# Substitutions in a minibinder against a Stappia YHS domain-containing protein

The target is a YHS domain-containing protein from an unclassified Stappia, or possibly one domain of it.

Target sequence: MAVIAATLATSDARAQDFATDTMSGYALGGHDPVAYFIVRRPREGLPRHEVRWGGTIWVFVNEGNQAAFEADPEIYAPHLAGCDPVALADGFVTAGNPRVFALYETRLLLFHSEINRFLFLADPKSQITAAEENAERQGCGGR

Starting binder: MSRLTKLILKAIAEYAEYQKLASKEEFTPEEIREVIKKGIKILRLFSQIDQEEKRLGKDSSEFLKQFMEDFLQEFKEFLRENGASYLLGER

The two are predicted to dock like this:
Amino acid sequence: MAVIAATLATSDARAQDFATDTMSGYALGGHDPVAYFIVRRPREGLPRHEVRWGGTIWVFVNEGNQAAFEADPEIYAPHLAGCDPVALADGFVTAGNPRVFALYETRLLLFHSEINRFLFLADPKSQITAAEENAERQGCGGR
Amino acid sequence: MSRLTKLILKAIAEYAEYQKLASKEEFTPEEIREVIKKGIKILRLFSQIDQEEKRLGKDSSEFLKQFMEDFLQEFKEFLRENGASYLLGER
């Protein structure tokens, strides 16, 4: 009689889930994630240009930004699911403010406050390393 | 004494030390680094105060809001005057 060896089930890859702002019903409070890279400032998107991705709804200023996001949303979606990396490095989960941002190593980062952005820019490598280490424990890796 | 009160008192004390370090007309490179390091420590305390207030569901007092705003402006000016404006994220 053959003994059937149990095989370890591989973990299913899951799409990263991002928070929905309860006031607007959109990711990033309705700010266009692509605009940060194009015009280097926060821009509110329009309801007629929307994409469902990552467990939430994203809106865009125009069809071009929508198309860019659809082609490769992970390029434009905020790193750490939009959690403030300075707070994360200190062990706290705090949503970043869509109006307080930096682009770091080709990724969008959001900060709760101008002070936290300042602190990040003072030592970005150390801060991002600590934030990423804490992100999975704190739920910011898939949000 | 609460953690929030301890943080606020420490920030005030660190600001007094910052004032001593920054109360000169001219600075050596080492002195500039020392002032910046102290200023960053104060800003880190402000961030911790903000996190503790959120945890407790409290708003900052008007005194604390003004203290943080005044220091931030003072420190920004120091950074601009001493070749460290890259920390300001102004672009």

All structures and binding outcomes here come from computation, and none has been measured.

## Helices 2 and 3

The first round puts methionine in place of the binder's Ile40 and asparagine in place of Ser47, and the modelled interface deteriorates. Ile40 originally grazes target Phe118, Leu119 and Ala122, while Ser47 hydrogen-bonds to target Asn116. The variant has no reliable pose, and neither substitution can be blamed alone.

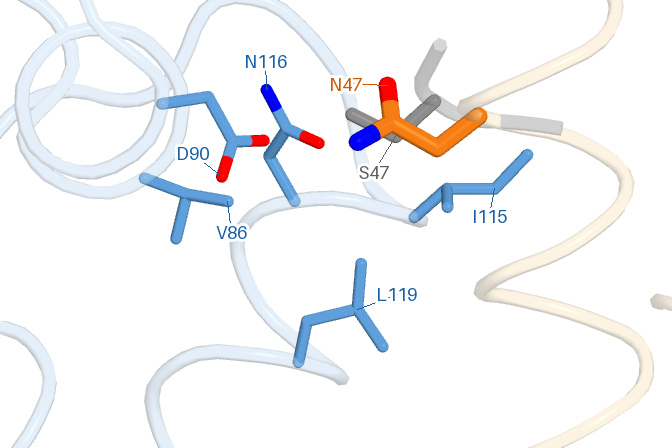
Asparagine replacing Ser47 near target Ile115 and Asn116, with the old side chain gray, the new orange and target residues blue. In every panel, a dashed line is a polar contact in that particular model; the text goes by what most predictions agree on, which may be fewer bonds.

Threonine in place of Leu72, on binder helix 3, is predicted to destabilize the complex severely. Leucine only brushes target Glu114 and Ile115, yet the pose becomes uncertain without it. A shorter, more polar residue may support the interface or the binder's fold less well.

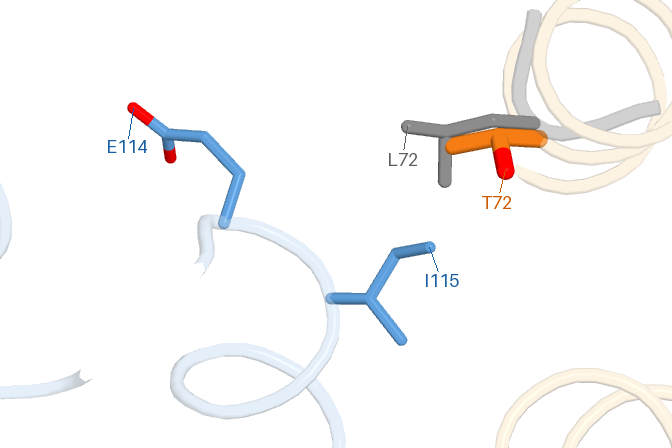
Threonine replacing Leu72 beside target Glu114 and Ile115.

With asparagine in place of Arg44 on helix 2, the design is expected to be a weaker binder. Arginine lightly touches target Asp90, Leu119 and Gln127. The variant cannot be placed confidently, but lost reach or positive charge could be responsible.

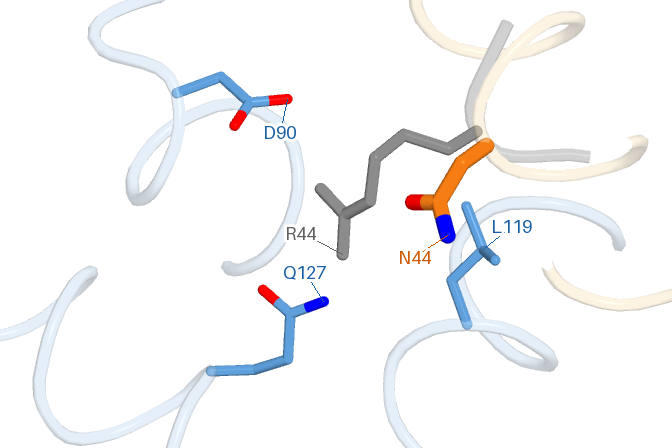
Asparagine replacing Arg44 near target Asp90, Leu119 and Gln127.

Phenylalanine in place of Lys76, together with lysine in place of the terminal Arg91, leaves the prediction about level. Position 76 trades a salt bridge with target Glu114 for packing against target Phe118. Position 91 sheds a like-charge encounter with target Arg40 and makes no lasting contact. Gains and losses may cancel.

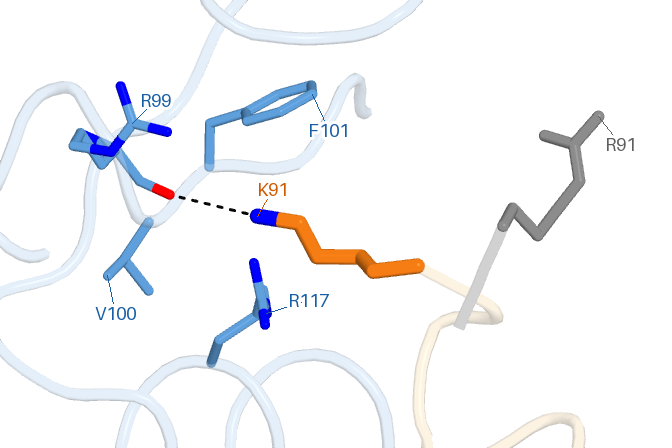
Lysine replacing Arg91, with the old binder laid onto the new pose, near target Arg99, Val100, Phe101 and Arg117.

Tryptophan in place of Phe46 comes out far behind in the prediction. The phenyl ring rests on target Ile115, whereas the variant finds no convincing pose. The larger indole probably does not fit this space.

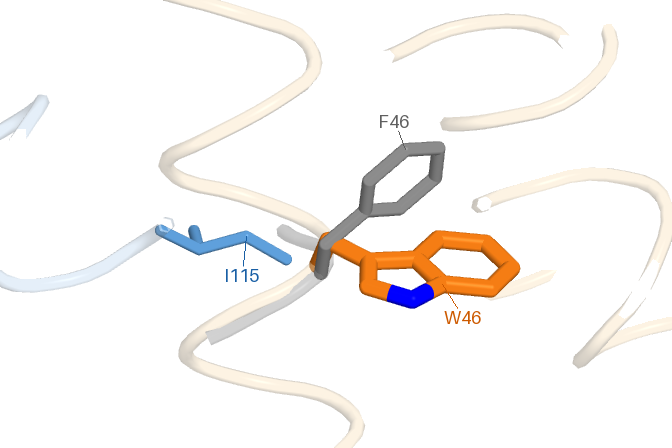
Tryptophan replacing Phe46 beside target Ile115.

The next round brings isoleucine in place of Leu45 and arginine in place of Gln51, with little predicted change. Position 45 has no stable target contact either way. Arg51 keeps glutamine's packing on target Phe92 but exchanges a hydrogen bond to Thr94 for a salt bridge with Asp90. Binder Leu43 meanwhile slips off target Leu119.

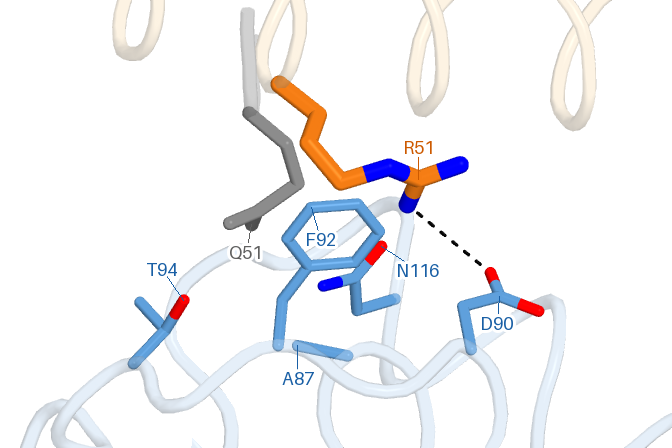
Arginine replacing Gln51 among target Asp90, Phe92 and Thr94.

With glutamate in place of Leu72, the modelled interface deteriorates sharply. No dependable pose remains. A carboxylate might be repelled by target Glu114, but since neutral threonine also fares badly, losing the hydrophobic leucine is the likelier common cause.

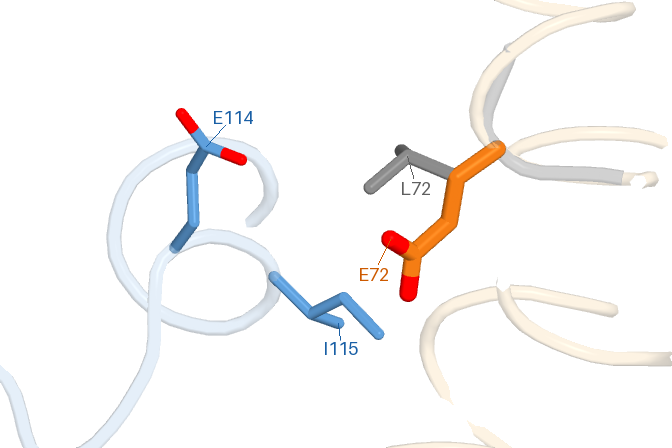
Glutamate replacing Leu72, with the variant laid onto the earlier design's pose, beside target Glu114 and Ile115.

## Helix 4 and the region around target Phe118

Tryptophan in place of the binder's Leu87 is predicted to bind about as well as the baseline. Leucine lies against target Phe118 and Ala122, while tryptophan keeps only Ala122. The position seems to accept bulk without profiting from it.

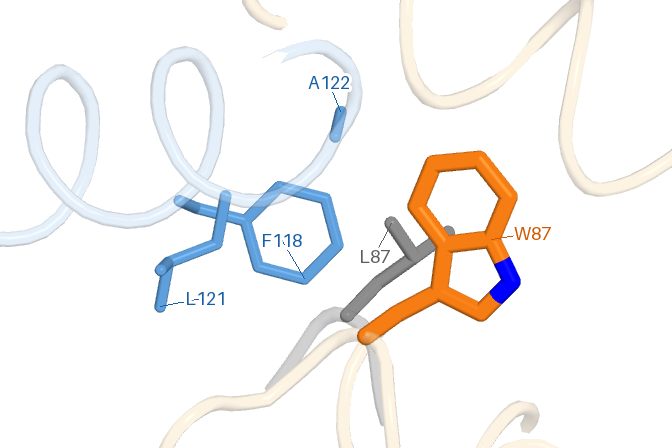
Tryptophan replacing Leu87 near target Phe118 and Ala122.

Next door, tryptophan in place of Leu88 also makes little difference to the prediction. Both side chains pack against target Phe118, and binder Arg55 gains a contact with target Phe92. The starting design remains the baseline.

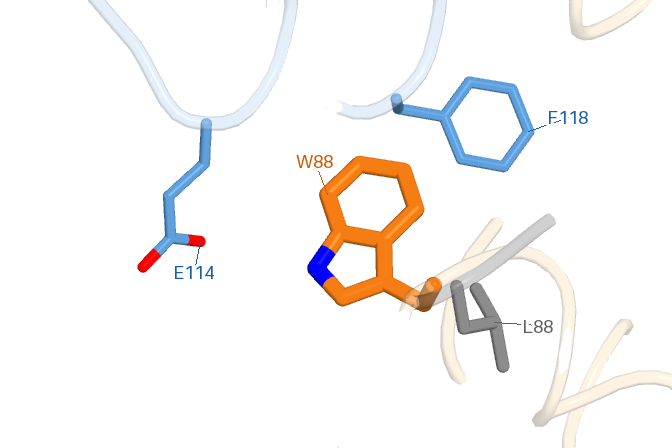
Tryptophan replacing Leu88 near target Glu114 and Phe118.

## Helix 2, from target Leu119 to Phe92

Lysine in place of both Gln19 and Arg44 leaves expected binding essentially unchanged. Position 19, on helix 1, stays clear of the target. Lys44 settles against target Leu119, which arginine only skims, and seems to preserve the length and charge that asparagine lacks.

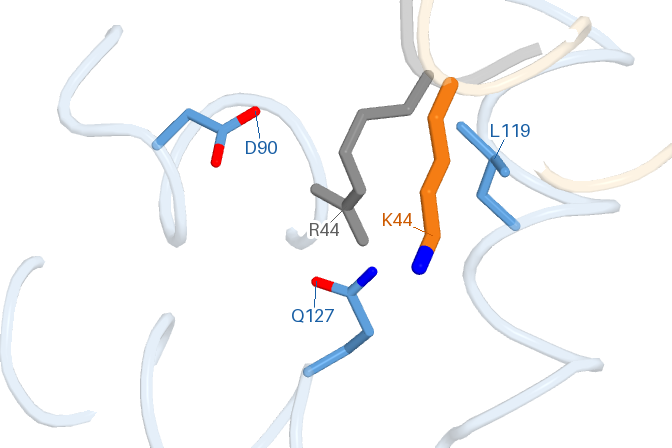
Lysine replacing Arg44 near target Asp90, Leu119 and Gln127.

With tyrosine in place of Gln51, the modelled interface improves greatly. Glutamine's hydrogen bond to target Thr94 goes, but tyrosine packs against target Ala87 and Asp90 as well as Phe92, and hydrogen-bonds to Asn116 and the Ala87 backbone. A rigid ring with a polar tip appears to suit this mixed surface. Binder Lys54 also gains contact with target Phe92, while binder Leu87 leaves Phe118. This design becomes the baseline.

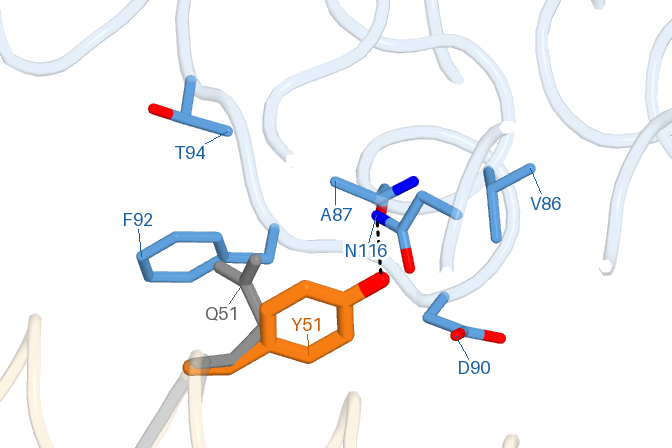
Tyrosine replacing Gln51 among target Ala87, Asp90, Phe92 and Asn116.

Alanine in place of the new Tyr51 is expected to give a much weaker binder. Of tyrosine's contacts, the methyl group retains only target Phe92. Binder Asp50 also loses a hydrogen bond to target His112, and binder Lys54 its packing on Phe92. This supports a role for tyrosine's own contacts, beyond the mere removal of glutamine.

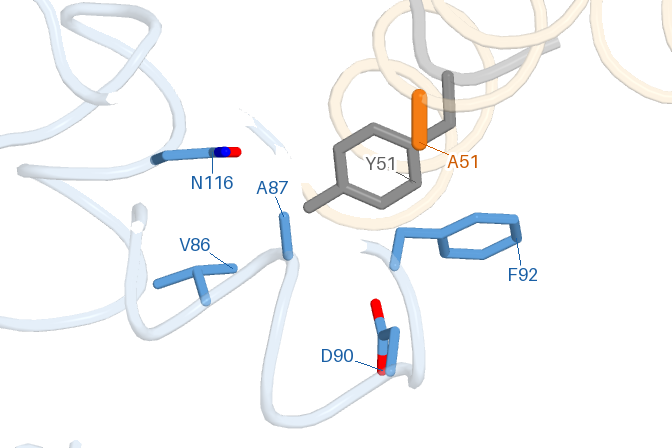
Alanine replacing Tyr51 near target Ala87, Asp90, Phe92 and Asn116.

Lysine in place of Arg44, now paired with asparagine in place of Glu90, comes out ahead in the prediction. In this background both arginine and lysine lie on target Leu119, and the binder's loop position 90 makes no steady contact. New packing appears elsewhere: binder Ile40, Met68 and Leu72 meet target Leu119, Ile115 and Phe118, respectively. Neither substitution can be credited alone, and both enter the baseline.

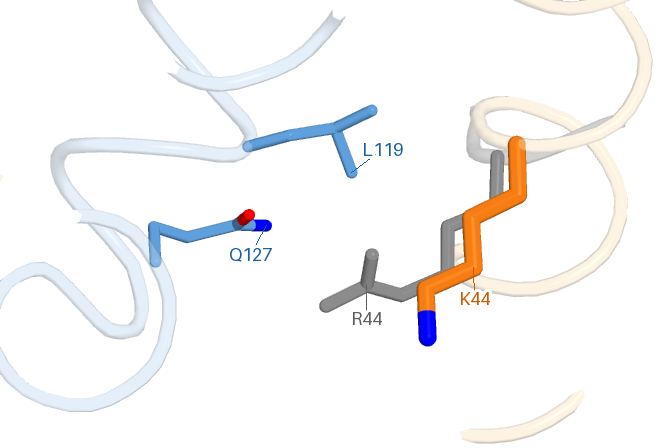
Lysine replacing Arg44 near target Leu119 and Gln127.

Isoleucine in place of Lys54 is predicted to stabilize the complex. Lysine lies along target Phe92, Thr94 and His112, and isoleucine keeps only Phe92 and His112. A compact hydrocarbon probably suits these rings better than a flexible, charged chain. The substitution is carried forward.

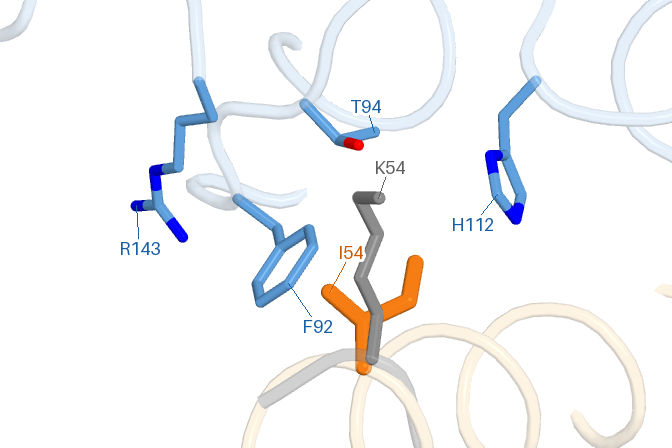
Isoleucine replacing Lys54 beside target Phe92, Thr94 and His112.

Glutamate in place of Asp50 draws level with the baseline in the prediction. Aspartate hardly reaches target His112 and Ser113, whereas the longer glutamate packs on the first and hydrogen-bonds to the second. Binder Ile54 gains target Thr94, but binder Gln48 loses its hydrogen bond to target Asp90, perhaps offsetting the gains.

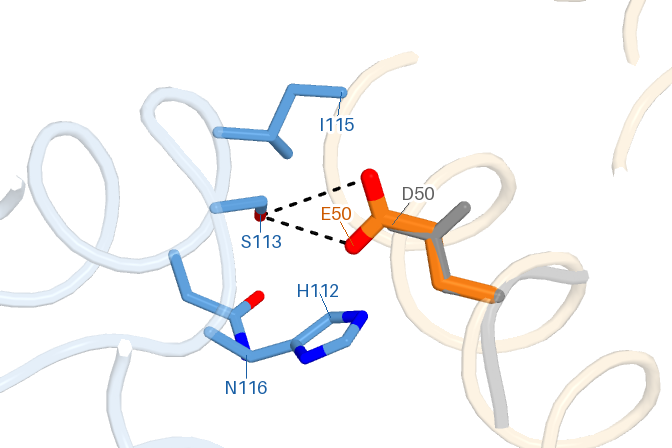
Glutamate replacing Asp50 near target His112 and Ser113.

With alanine in place of Leu43, predicted binding holds steady. Alanine keeps target Phe118 and Leu119 but gives up Ile115. Binder Ile40 shifts from Leu119 to Phe118, while binder Met68 and Lys76 lose their packing on Ile115 and Phe118, respectively. The contacts do not explain this tolerance.

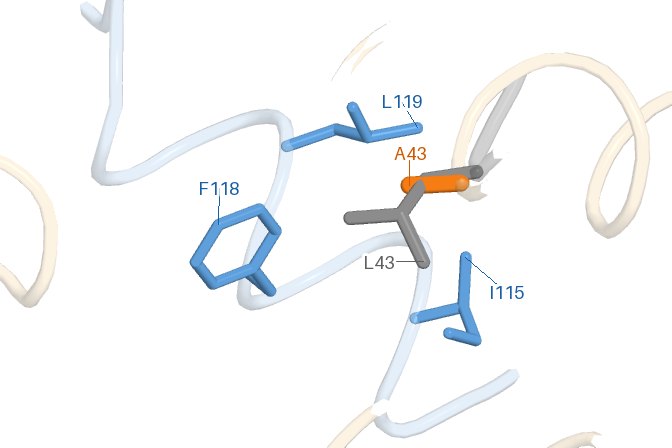
Alanine replacing Leu43 against target Ile115, Phe118 and Leu119.

A round with glutamate in place of both Lys10 and Asp50 is predicted to be neutral. Position 10 stays off the target. Glu50 again engages target His112 and Ser113, with the same gain at binder Ile54 and loss at Gln48, so the charge reversal on helix 1 seems to matter little.

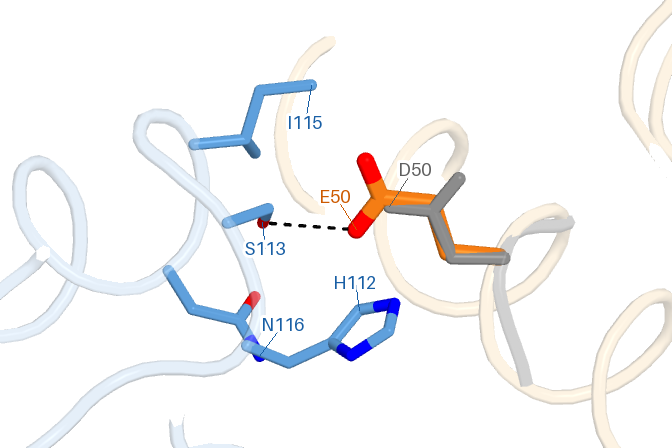
Glutamate replacing Asp50 beside target His112, Ser113 and Asn116.

## Helix 4 and the region around target Leu119 and Ala122

Glutamate in place of Lys44, combined with tyrosine in place of Leu87, is predicted to destabilize the complex. Glu44 still lies on target Leu119, and Tyr87 adds target Phe118 to leucine's contact with Ala122. However, binder Tyr51 loses a hydrogen bond that the baseline makes to target Asp90, and binder Leu88 leaves Phe118. Negative charge near Asp90 may be unfavorable, although the pairing leaves the cause open.

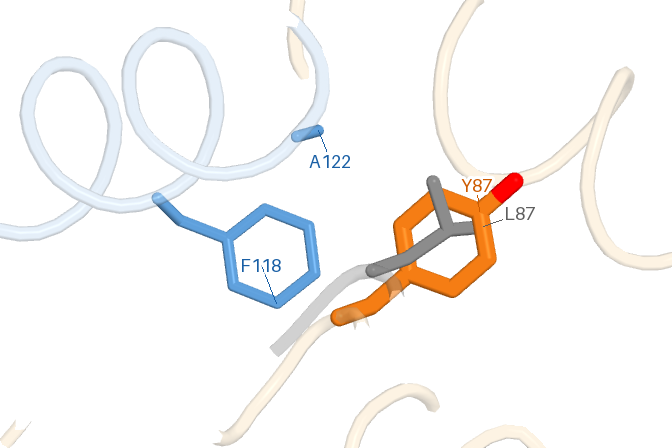
Tyrosine replacing Leu87 near target Phe118 and Ala122.

Glutamate in place of Tyr86 leaves the modelled interface about as good as before. Neither residue makes lasting contact with the target. Binder Arg55 picks up target Phe92 while binder Leu88 lets go of Phe118, and the baseline stands.

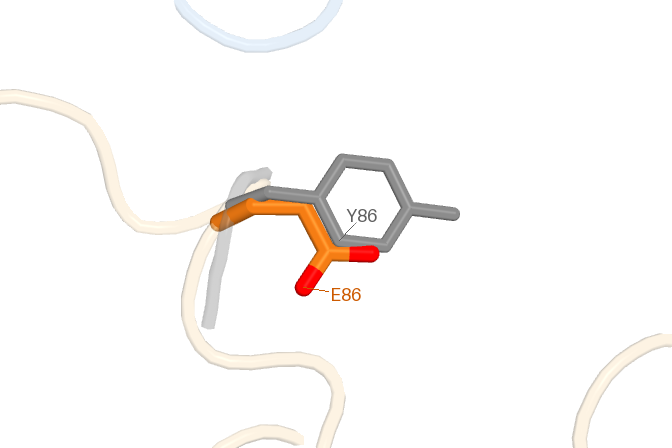
Glutamate replacing Tyr86, with no target residue close enough to draw.

## What the target asks of a binder

The best design carries Lys44, Tyr51, Ile54 and Asn90. It has a confidently modelled interface and is expected to be a much stronger binder than the start.

Final binder: MSRLTKLILKAIAEYAEYQKLASKEEFTPEEIREVIKKGIKILKLFSQIDYEEIRLGKDSSEFLKQFMEDFLQEFKEFLRENGASYLLGNR

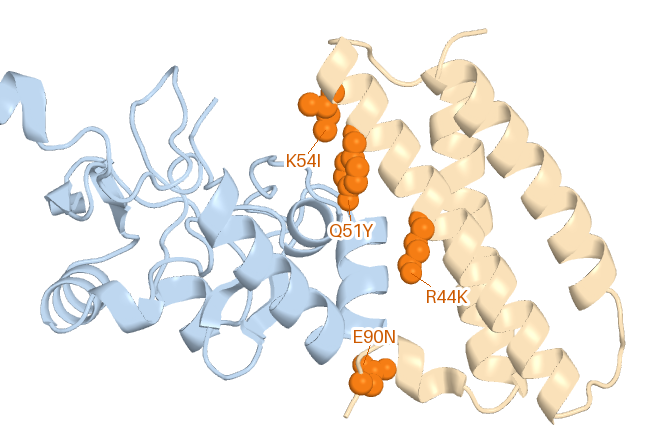
The final complex, with the target pale blue, the binder pale orange and side chains that differ from the start as orange spheres.

The predictions favor, above all, tyrosine at binder position 51, packing against target Ala87, Asp90 and Phe92 and hydrogen-bonding to Asp90, Asn116 and the Ala87 backbone. They also favor hydrophobic isoleucine at 54, against target Phe92 and His112. Nearby, binder Ser47 and Gln48 supply hydrogen bonds to target Asn116 and Asp90.

The target's Ile115, Phe118 and Leu119 form a nonpolar patch, covered by binder side chains that include Ile40, Phe46, Met68, Leu72, Phe75, Leu79 and Leu88. Here the predictions favor keeping phenylalanine at 46 and leucine at 72, with a long, positively charged residue at 44. Position 43 tolerates alanine, while tryptophan at 87 or 88 and glutamate at 50 bring no clear gain.

The substitutions to avoid, as modelled, are alanine at 51, tryptophan at 46, threonine or glutamate at 72, and asparagine at 44. The pairings of Met40 with Asn47 and Glu44 with Tyr87 are also disfavored.